# Nanobody replacements against an ArnR1-like winged helix protein

The target is an archaeal ArnR1-like winged helix-turn-helix domain-containing protein.

Target sequence, possibly one domain of the protein: MTNFAEKYLKDTLKAIYSFGSNLITVRRIRTYLRIKGSDRSKISLISRSLKLLERDGFLKRNGSRNPMSYKIVFLKEELTIPEIVFCIMKEKKISR

Starting nanobody, numbered sequentially rather than by an antibody scheme: QVQLVESGGGLVQAGGSLRLSCAASGSSIKSHVMGWYRQAPGKQRELVAAIFLYGGTLYADSVKGRFTISRDNAKNTVYLQMNSLKPGDTAVYYCNLLDSDSSDIESYWGQGTQVTVSS

Backbone model:
């Protein structure tokens, strides 16, 4: 994971934690972070961050694609952003 | 229907160890966030540990370094290895499955298993 990828995951989580609703879109995150809609590379990094959160089970994609949105599955108030980032960025081999 | 059955609780002296098991049926654990929670008398249920789809784990500060959550997808079972137990760990421990497959997020809980740590 590059420094930019980790940065955008952190910033995406900060935005999500600021929302008063369970509706999460690239547009809402971009707006919070003051990223222009024309900045396709930064928007792509936000989108990748949301996909990582969904992959690991923190978010779930809603069924609609206009716009694509996510809902929170597991984000507890007592969990810090560094803990979540560490969980996502460091895959562990689980012994049986 | 999803069912979760915890086992492995009991009475143990401080400094001892226990291993809790949670056998799941009616749903595959590999595609869900699994967790262990605990509730002591007069307290709210609190998160102890969670394990995520790609093997990431999270722990409450009070148990870090002492407890380990793991899963065996083939046996559809989640474990909590509890080492260096303290009297403050005394609680009913509950297994949790978060079902995100439907439009709503649904929690499924086991019946709980009592852990009592004596000094």
């Amino acid at each position: 994971m590059t420094n930019f990828a980790e940065k955008y995951l952190k910033d995406t989580l900060k935005a999500i934690y600021s929302f008063g609703s369970n509706l999460i879109t690239v547009r809402r995150i971009r707006t919070y972070l003051r990223i222009k809609g024309s900045d396709r590379s930064k928007i792509s990094l936000i989108s990748r961050s949301l996909k990582l959160l969904e992959r690991d089970g923190f978010l779930k994609r809603n069924g609609s694609r206009n716009p694509m949105s996510y809902k929170i599955v597991f984000l507890k108030e007592e969990l810090t952003i560094p803990e979540i980032v560490f969980c996502i960025m460091k895959e562990k081999k689980i012994s049986r | 229907q999803v069912q979760l059955v915890e086992s492995g609780g009991g009475l143990v002296q401080a400094g001892g160890s226990l291993r809790l098991s949670c056998a799941a049926s009616g749903s595959s654990i590999k595609s869900h966030v699994m967790g262990w929670y605990r509730q002591a008398p007069g307290k709210q249920r609190e998160l102890v540990a969670a394990i995520f789809l790609y093997g990431g784990t999270l722990y409450a500060d009070s148990v870090k370094g002492r407890f380990t959550i793991s899963r065996d997808n083939a046996k559809n079972t989640v474990y909590l290895q509890m080492n260096s137990l303290k009297p403050g760990d005394t609680a009913v421990y509950y297994c949790n499955l978060l079902d995100s497959d439907s439009s709503d997020i649904e929690s499924y809980w086991g019946q709980g298993t009592q852990v009592t740590v004596s000094s």

Every structure and binding outcome here comes from computation, not from experiment.

## Round 1: Leu98→Phe and Ser100→Leu

Entry for Leu98→Phe with Ser100→Leu: a predicted regression from the parent, here the starting design. In the parent's CDR3, Leu98 rests against target Val73 and Phe74, and Ser100 against target Lys60 and Val73. The variant has no reliable pose, so its contacts are unknown. Both side chains grow and may crowd this surface. The parent stays.

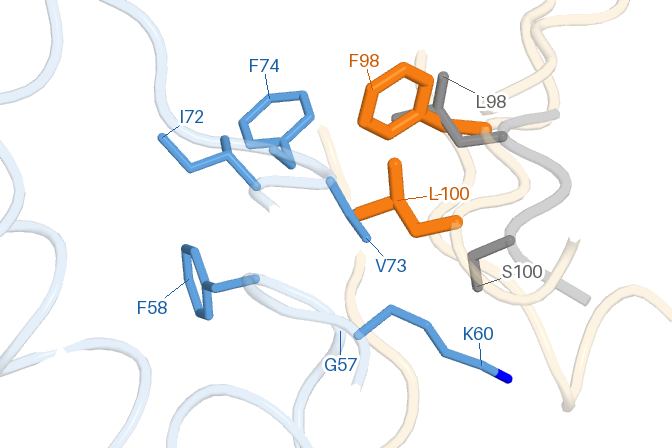
Leu98→Phe and Ser100→Leu laid onto the parent's pose near target Lys60, Val73 and Phe74, with old side chains gray, new ones orange and target residues blue. The close-ups each come from a single predicted structure, whose polar contacts are dashed; the discussion ignores those that don't recur across predictions.

## Round 2: Ala50→Arg and Leu53→Asn

The Ala50→Arg, Leu53→Asn variant shows greatly reduced predicted binding and is dropped. In the parent's CDR2, Ala50 touches target Phe74, while Leu53 lies against target Asp56, their backbones joined by a hydrogen bond. The variant cannot be placed with confidence. A long, charged arginine plausibly fits poorly beside the aromatic ring, although the asparagine may also contribute.

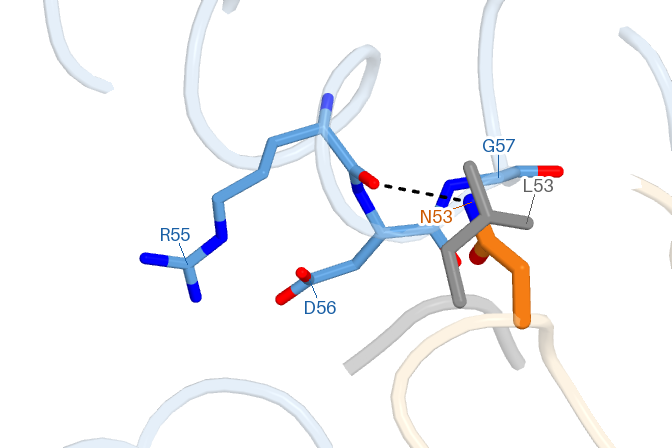
Leu53→Asn beside target Arg55, Asp56 and Gly57.

## Round 3: Tyr54→Arg and Asp101→Arg

Against the parent, Tyr54→Arg with Asp101→Arg is predicted to leave binding about the same. In CDR2, Arg54 keeps the tyrosine's contact with target Arg55, now between like charges, and adds contact with target Asp56 and a salt bridge to target Glu91. In CDR3, position 101 trades its salt bridge to target Lys60 for a backbone hydrogen bond. Binder Leu53, Ser100 and Ser102 also lose contacts. Gains and losses may cancel, and the parent stays.

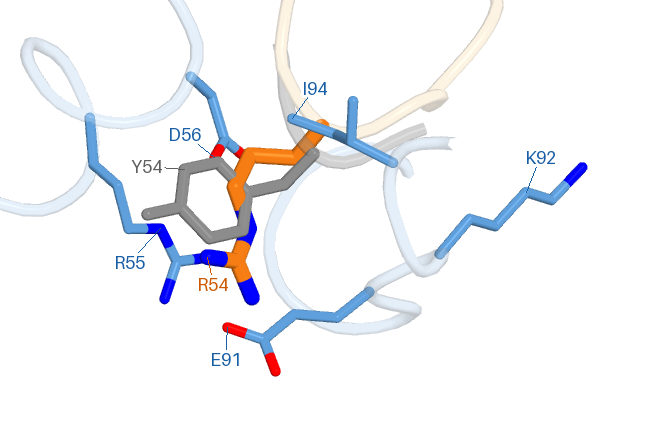
Tyr54→Arg with target Arg55, Asp56 and Glu91.

## Round 4: Tyr54→His and Asp101→Glu

Variant Tyr54→His with Asp101→Glu, modelled against the target: a loss in affinity. The parent's Tyr54 leans on target Arg55, and its Asp101 pairs with target Lys60. Histidine retains a ring and glutamate retains the charge, yet no dependable pose emerges, so contacts cannot explain the loss. Neither replacement is kept.

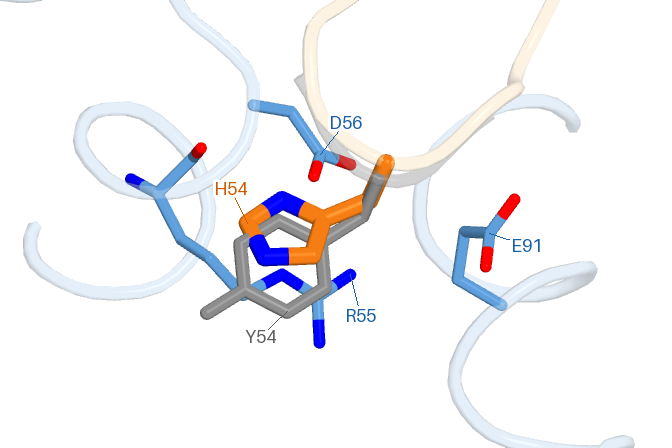
Tyr54→His near target Arg55, Asp56 and Glu91.

## Round 5: Ser100→Trp and Ser102→Gln

Entry for Ser100→Trp with Ser102→Gln: a large predicted regression from the parent. Both serines lie along the target's strands, Ser100 touching target Lys60 and Val73, and Ser102 making a backbone hydrogen bond to target Lys71. The variant's placement is uncertain. Larger side chains may keep CDR3 from approaching so closely, and the serines remain.

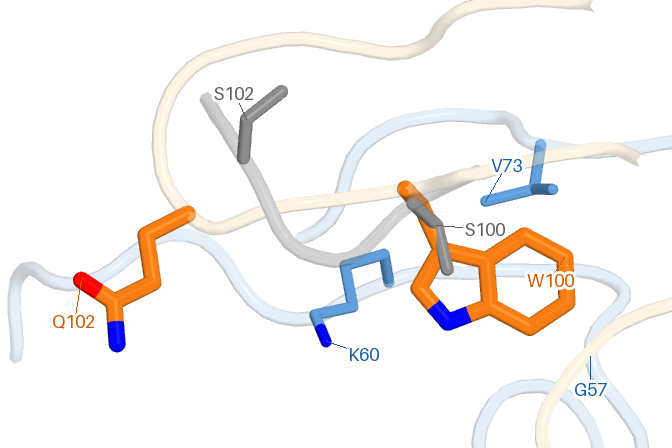
Ser100→Trp and Ser102→Gln laid onto the parent's pose, with target Gly57, Lys60 and Val73.

## Round 6: Val33→Ile and Phe52→Met

The Val33→Ile, Phe52→Met variant shows greatly improved predicted binding and becomes the parent. In CDR1, Ile33 touches target Gly57 and Phe74, as valine does. In CDR2, Met52 retains target Phe58 and Phe74 but gives up target Asp56 and Cys87. Framework Leu47 gains contact with target Lys76 and Leu79, plus a backbone hydrogen bond to target Glu78.

CDR3 meanwhile loses several interactions, including the salt bridge from Asp101 to target Lys60. Flexible methionine may fit between the target's aromatic rings and let the framework settle closer, but neither replacement is tested alone.

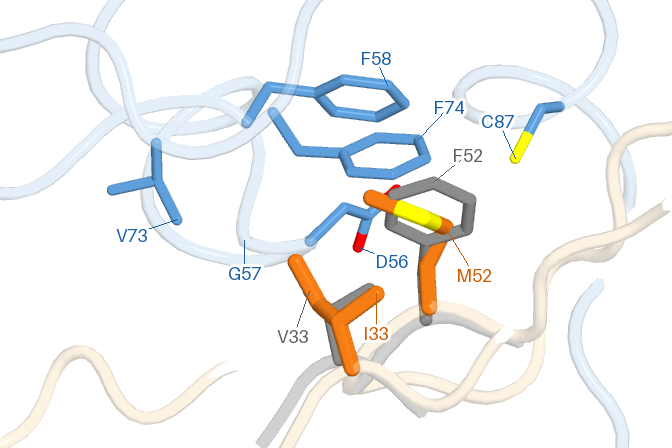
Val33→Ile and Phe52→Met among target Gly57, Phe58, Phe74 and Cys87.

## Round 7: Gly56→Ala and Leu58→Ile

Against the parent, Gly56→Ala with Leu58→Ile is predicted to make a much poorer binder. In CDR2, Gly56 only grazes target Cys87, whereas Ala56 meets target Glu91. Binder Leu58 spans target Phe58, Leu79, Glu83 and Cys87, and isoleucine drops Glu83 from that set. Binder Leu47 also loses target Lys76.

The salt bridge from binder Asp101 to target Lys60 returns without rescuing the variant, which suggests that shape near the target helix matters more than this charge pair. The parent stays.

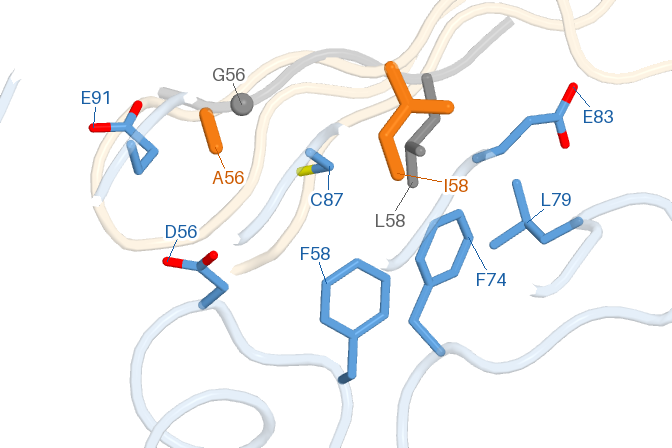
Gly56→Ala and Leu58→Ile with target Phe58, Leu79, Glu83, Cys87 and Glu91.

## Round 8: Leu98→Ser and Ile105→Val

Variant Leu98→Ser with Ile105→Val, modelled against the target: a large loss in affinity. Where Leu98 covers target Val73 and Phe74, serine only brushes the latter. Val105 keeps target Val73 but lacks isoleucine's reach to target Lys71. Binder Asp101 and Ser102 also lose backbone hydrogen bonds to target Lys60. Removing nonpolar surface at both CDR3 positions may leave too little against the strand, and neither replacement is kept.

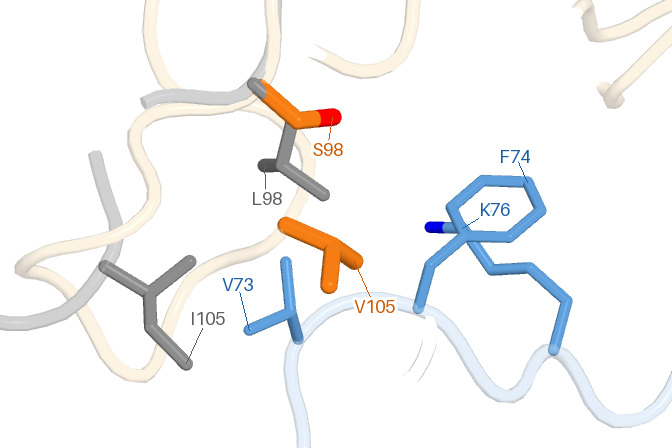
Leu98→Ser and Ile105→Val, with the parent laid onto the new pose, near target Val73, Phe74 and Lys76.

## Round 9: Tyr59→Leu and Leu98→His

Entry for Tyr59→Leu with Leu98→His: a predicted regression from the parent. Binder Tyr59 skims target Leu79 and Glu83, and leucine skims only the glutamate. His98 exchanges leucine's nonpolar contacts for a hydrogen bond to the backbone of target Val73. Framework Tyr37 loses target Lys76, and binder Asp101 and Ser103 lose backbone hydrogen bonds. A polar residue at 98 may suit this greasy patch poorly, though Leu59 could share the cost. The parent stays.

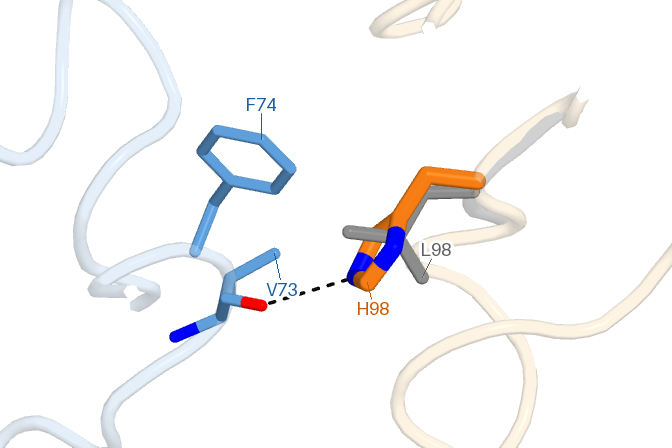
Leu98→His beside target Val73 and Phe74.

## Round 10: Leu58→Tyr and Ser102→Asp

The Leu58→Tyr, Ser102→Asp variant shows sharply reduced predicted binding and is set aside. Tyr58 keeps target Leu79 and Glu83 but loses target Phe58 and Cys87. The backbone hydrogen bond at binder position 102 moves from target Lys60 to Lys71. Framework Tyr37 and Leu47 both lose target Lys76, and Leu47 also loses target Phe74. Tyrosine may be too large for leucine's niche, lifting the neighboring framework away.

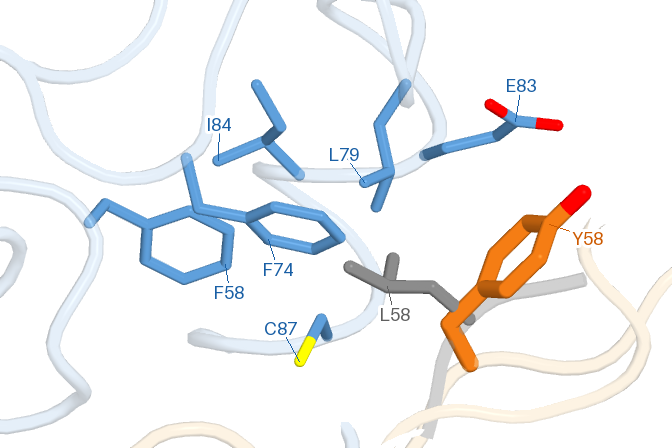
Leu58→Tyr with target Phe58, Phe74, Leu79, Glu83 and Cys87.

## Round 11: Tyr54→Arg and Asp101→Tyr

Against the parent, Tyr54→Arg with Asp101→Tyr is predicted to make a better binder, and both replacements carry forward. Arg54 stays against target Arg55 despite their like charges and adds contact with target Asp56, whose negative charge may offset the repulsion. Tyr101 preserves the backbone hydrogen bond to target Lys60, so that bond needs no acidic side chain. Arg54 also appears in the neutral round 3, with another partner and parent, so the gain cannot be assigned to it alone.

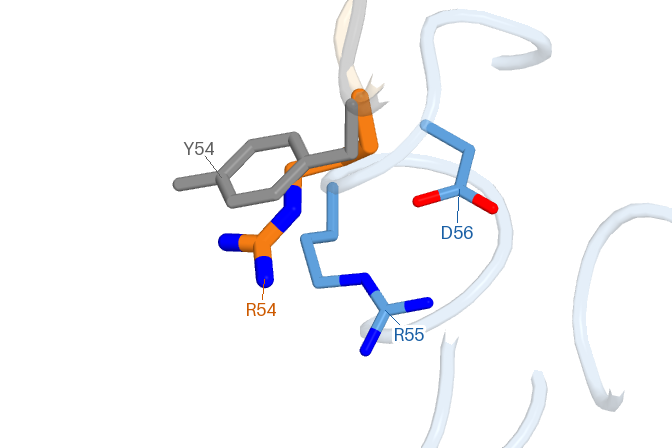
Tyr54→Arg beside target Arg55 and Asp56.

## Round 12: Ser100→Asn and Ser102→Tyr

Variant Ser100→Asn with Ser102→Tyr, modelled against the target: a large loss in affinity. In the parent, both serines make backbone hydrogen bonds to target Lys60, and Ser100 also touches target Val73. No trustworthy pose is found for the variant. As in round 5, the result suggests limited room for this part of CDR3, and the parent stays.

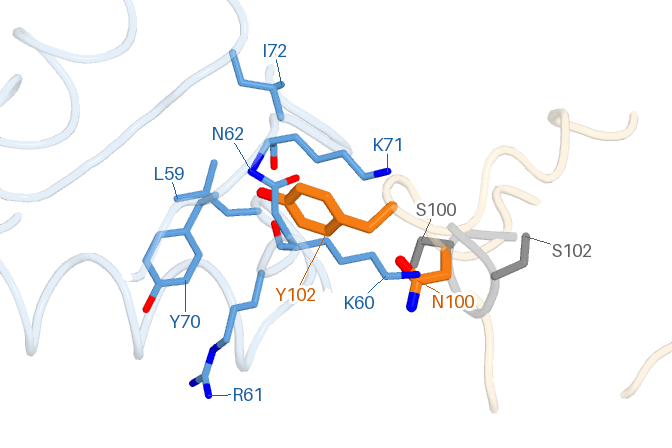
Ser100→Asn and Ser102→Tyr laid onto the parent's pose, near target Lys60, Asn62 and Lys71.

## Round 13: Ser102→Arg and Asp104→Thr

Entry for Ser102→Arg with Asp104→Thr: a large predicted regression from the parent. Binder Ser102 has a backbone hydrogen bond to target Lys60, while Asp104 has no lasting target contact. The variant's binding geometry is unresolved. Both replacements make CDR3 more positive near target Lys60 and Lys71, so repulsion is a possible cause, as is arginine's bulk. Neither is kept.

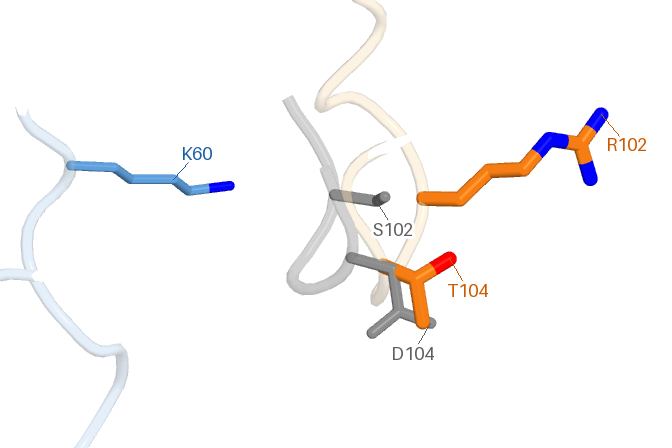
Ser102→Arg and Asp104→Thr laid onto the parent's pose, with target Lys60.

## Round 14: Ile33→Val and Leu98→Val

The Ile33→Val, Leu98→Val variant shows improved predicted binding and becomes the parent. Binder position 33 returns to its starting residue and still touches target Gly57 and Phe74, so isoleucine appears dispensable. Val98 only grazes target Val73, where leucine lies against both Val73 and Phe74. Binder Tyr101 and Ser102 lose their backbone hydrogen bonds to target Lys60.

These contacts do not explain the gain. One possibility is that a compact, still nonpolar residue at 98 lets CDR3 sit with less strain.

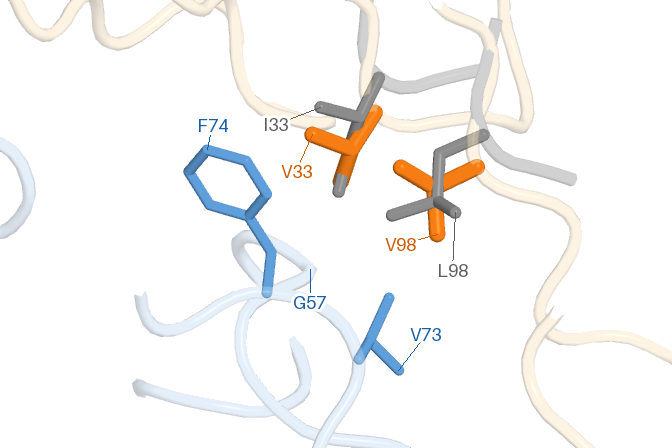
Ile33→Val and Leu98→Val with target Gly57, Val73 and Phe74.

## Round 15: Ser103→Gly and Ser107→Asp

Against the parent, Ser103→Gly with Ser107→Asp is predicted to make a much poorer binder. The parent's Ser103 forms a backbone hydrogen bond to target Lys71, and its Ser107 makes no consistent target contact. The variant settles into no reliable pose. Added flexibility or the new charge could alter CDR3's shape, but there are no contacts to confirm either. The parent stays.

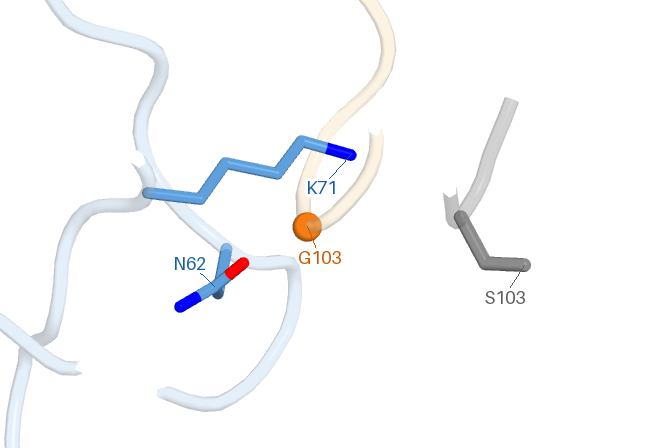
Ser103→Gly laid onto the parent's pose, near target Asn62 and Lys71.

## Round 16: Ser103→Gly and Glu106→Asp

Variant Ser103→Gly with Glu106→Asp, modelled against the target: essentially no change in affinity. Gly103 maintains the backbone hydrogen bond to target Lys71, and neither acid at binder position 106 steadily engages the target. Glycine is tolerated here, which points to Asp107, alone or combined with glycine, as the likelier problem in round 15. The parent is retained.

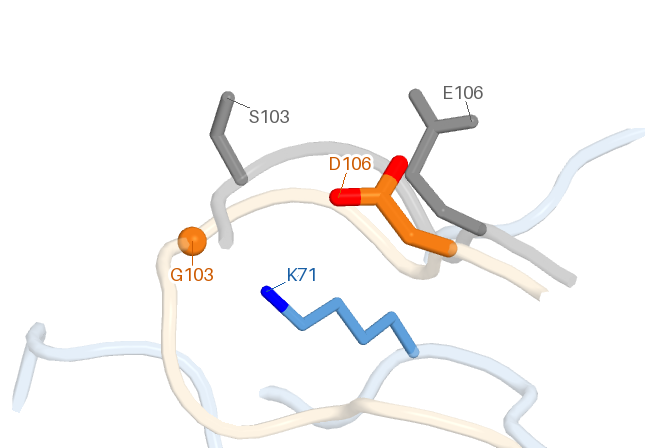
Ser103→Gly and Glu106→Asp with target Lys71.

## Round 17: Gly56→Ile and Ser102→Tyr

Entry for Gly56→Ile with Ser102→Tyr: a large predicted regression from the parent. Binder Gly56 lightly touches target Cys87 and Glu91, whereas isoleucine sits against the glutamate. Tyr102 loses serine's backbone hydrogen bond to target Lys71 and only brushes that residue and target Lys60. The pose shifts, and binder Leu58 loses target Glu83. Bulk at either site could displace the binder, and neither replacement is kept.

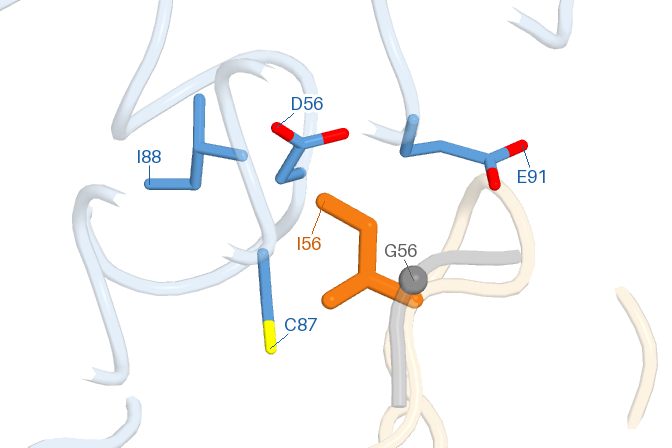
Gly56→Ile near target Asp56, Cys87, Ile88 and Glu91.

## The resulting design

The best design is the round 14 variant, which differs from the start by Phe52→Met, Tyr54→Arg, Leu98→Val and Asp101→Tyr. Its predicted binding is far better than the starting design's, and its interface is modelled with confidence.

Final sequence: QVQLVESGGGLVQAGGSLRLSCAASGSSIKSHVMGWYRQAPGKQRELVAAIMLRGGTLYADSVKGRFTISRDNAKNTVYLQMNSLKPGDTAVYYCNLVDSYSSDIESYWGQGTQVTVSS

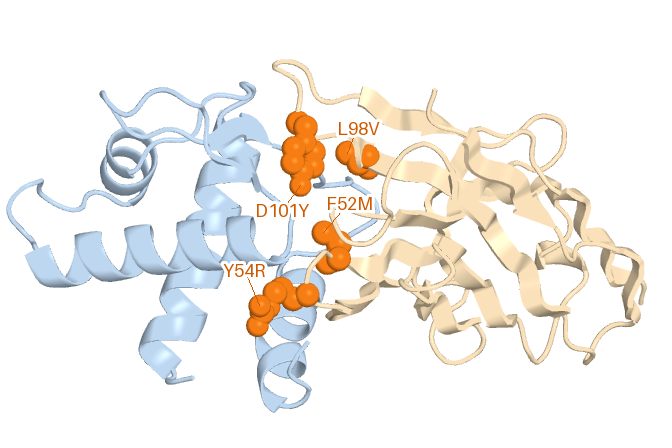
The whole final complex, with the target pale blue, the binder pale orange and side chains that differ from the start as orange spheres.

## What this target wants from a binder

The predictions favor small to medium nonpolar side chains around target Phe58, Phe74 and Leu79. Binder Val33, Leu47, Ala50 and Met52 surround target Phe74, while binder Leu58 reaches from target Phe58 and Leu79 to the adjacent helix. At binder position 98, valine or leucine fares better than phenylalanine, histidine or serine.

Around that core, binder Leu53 bonds backbone to backbone with target Asp56, and binder Arg54 lies against target Arg55 and Asp56. Framework Tyr37 meets target Lys76, and framework Lys64 forms a salt bridge with target Glu83. Along target Lys71 and Val73, the predictions favor small residues at binder positions 100, 102 and 103, with Ile105 supplying nonpolar contact. A salt bridge to target Lys60 appears unnecessary.

The models argue against enlarging binder Ala50, Gly56, Ser100 or Ser102, exchanging Leu58 for isoleucine or tyrosine, or placing aspartate at 107. Because every round pairs two replacements, these preferences for individual positions remain inferences.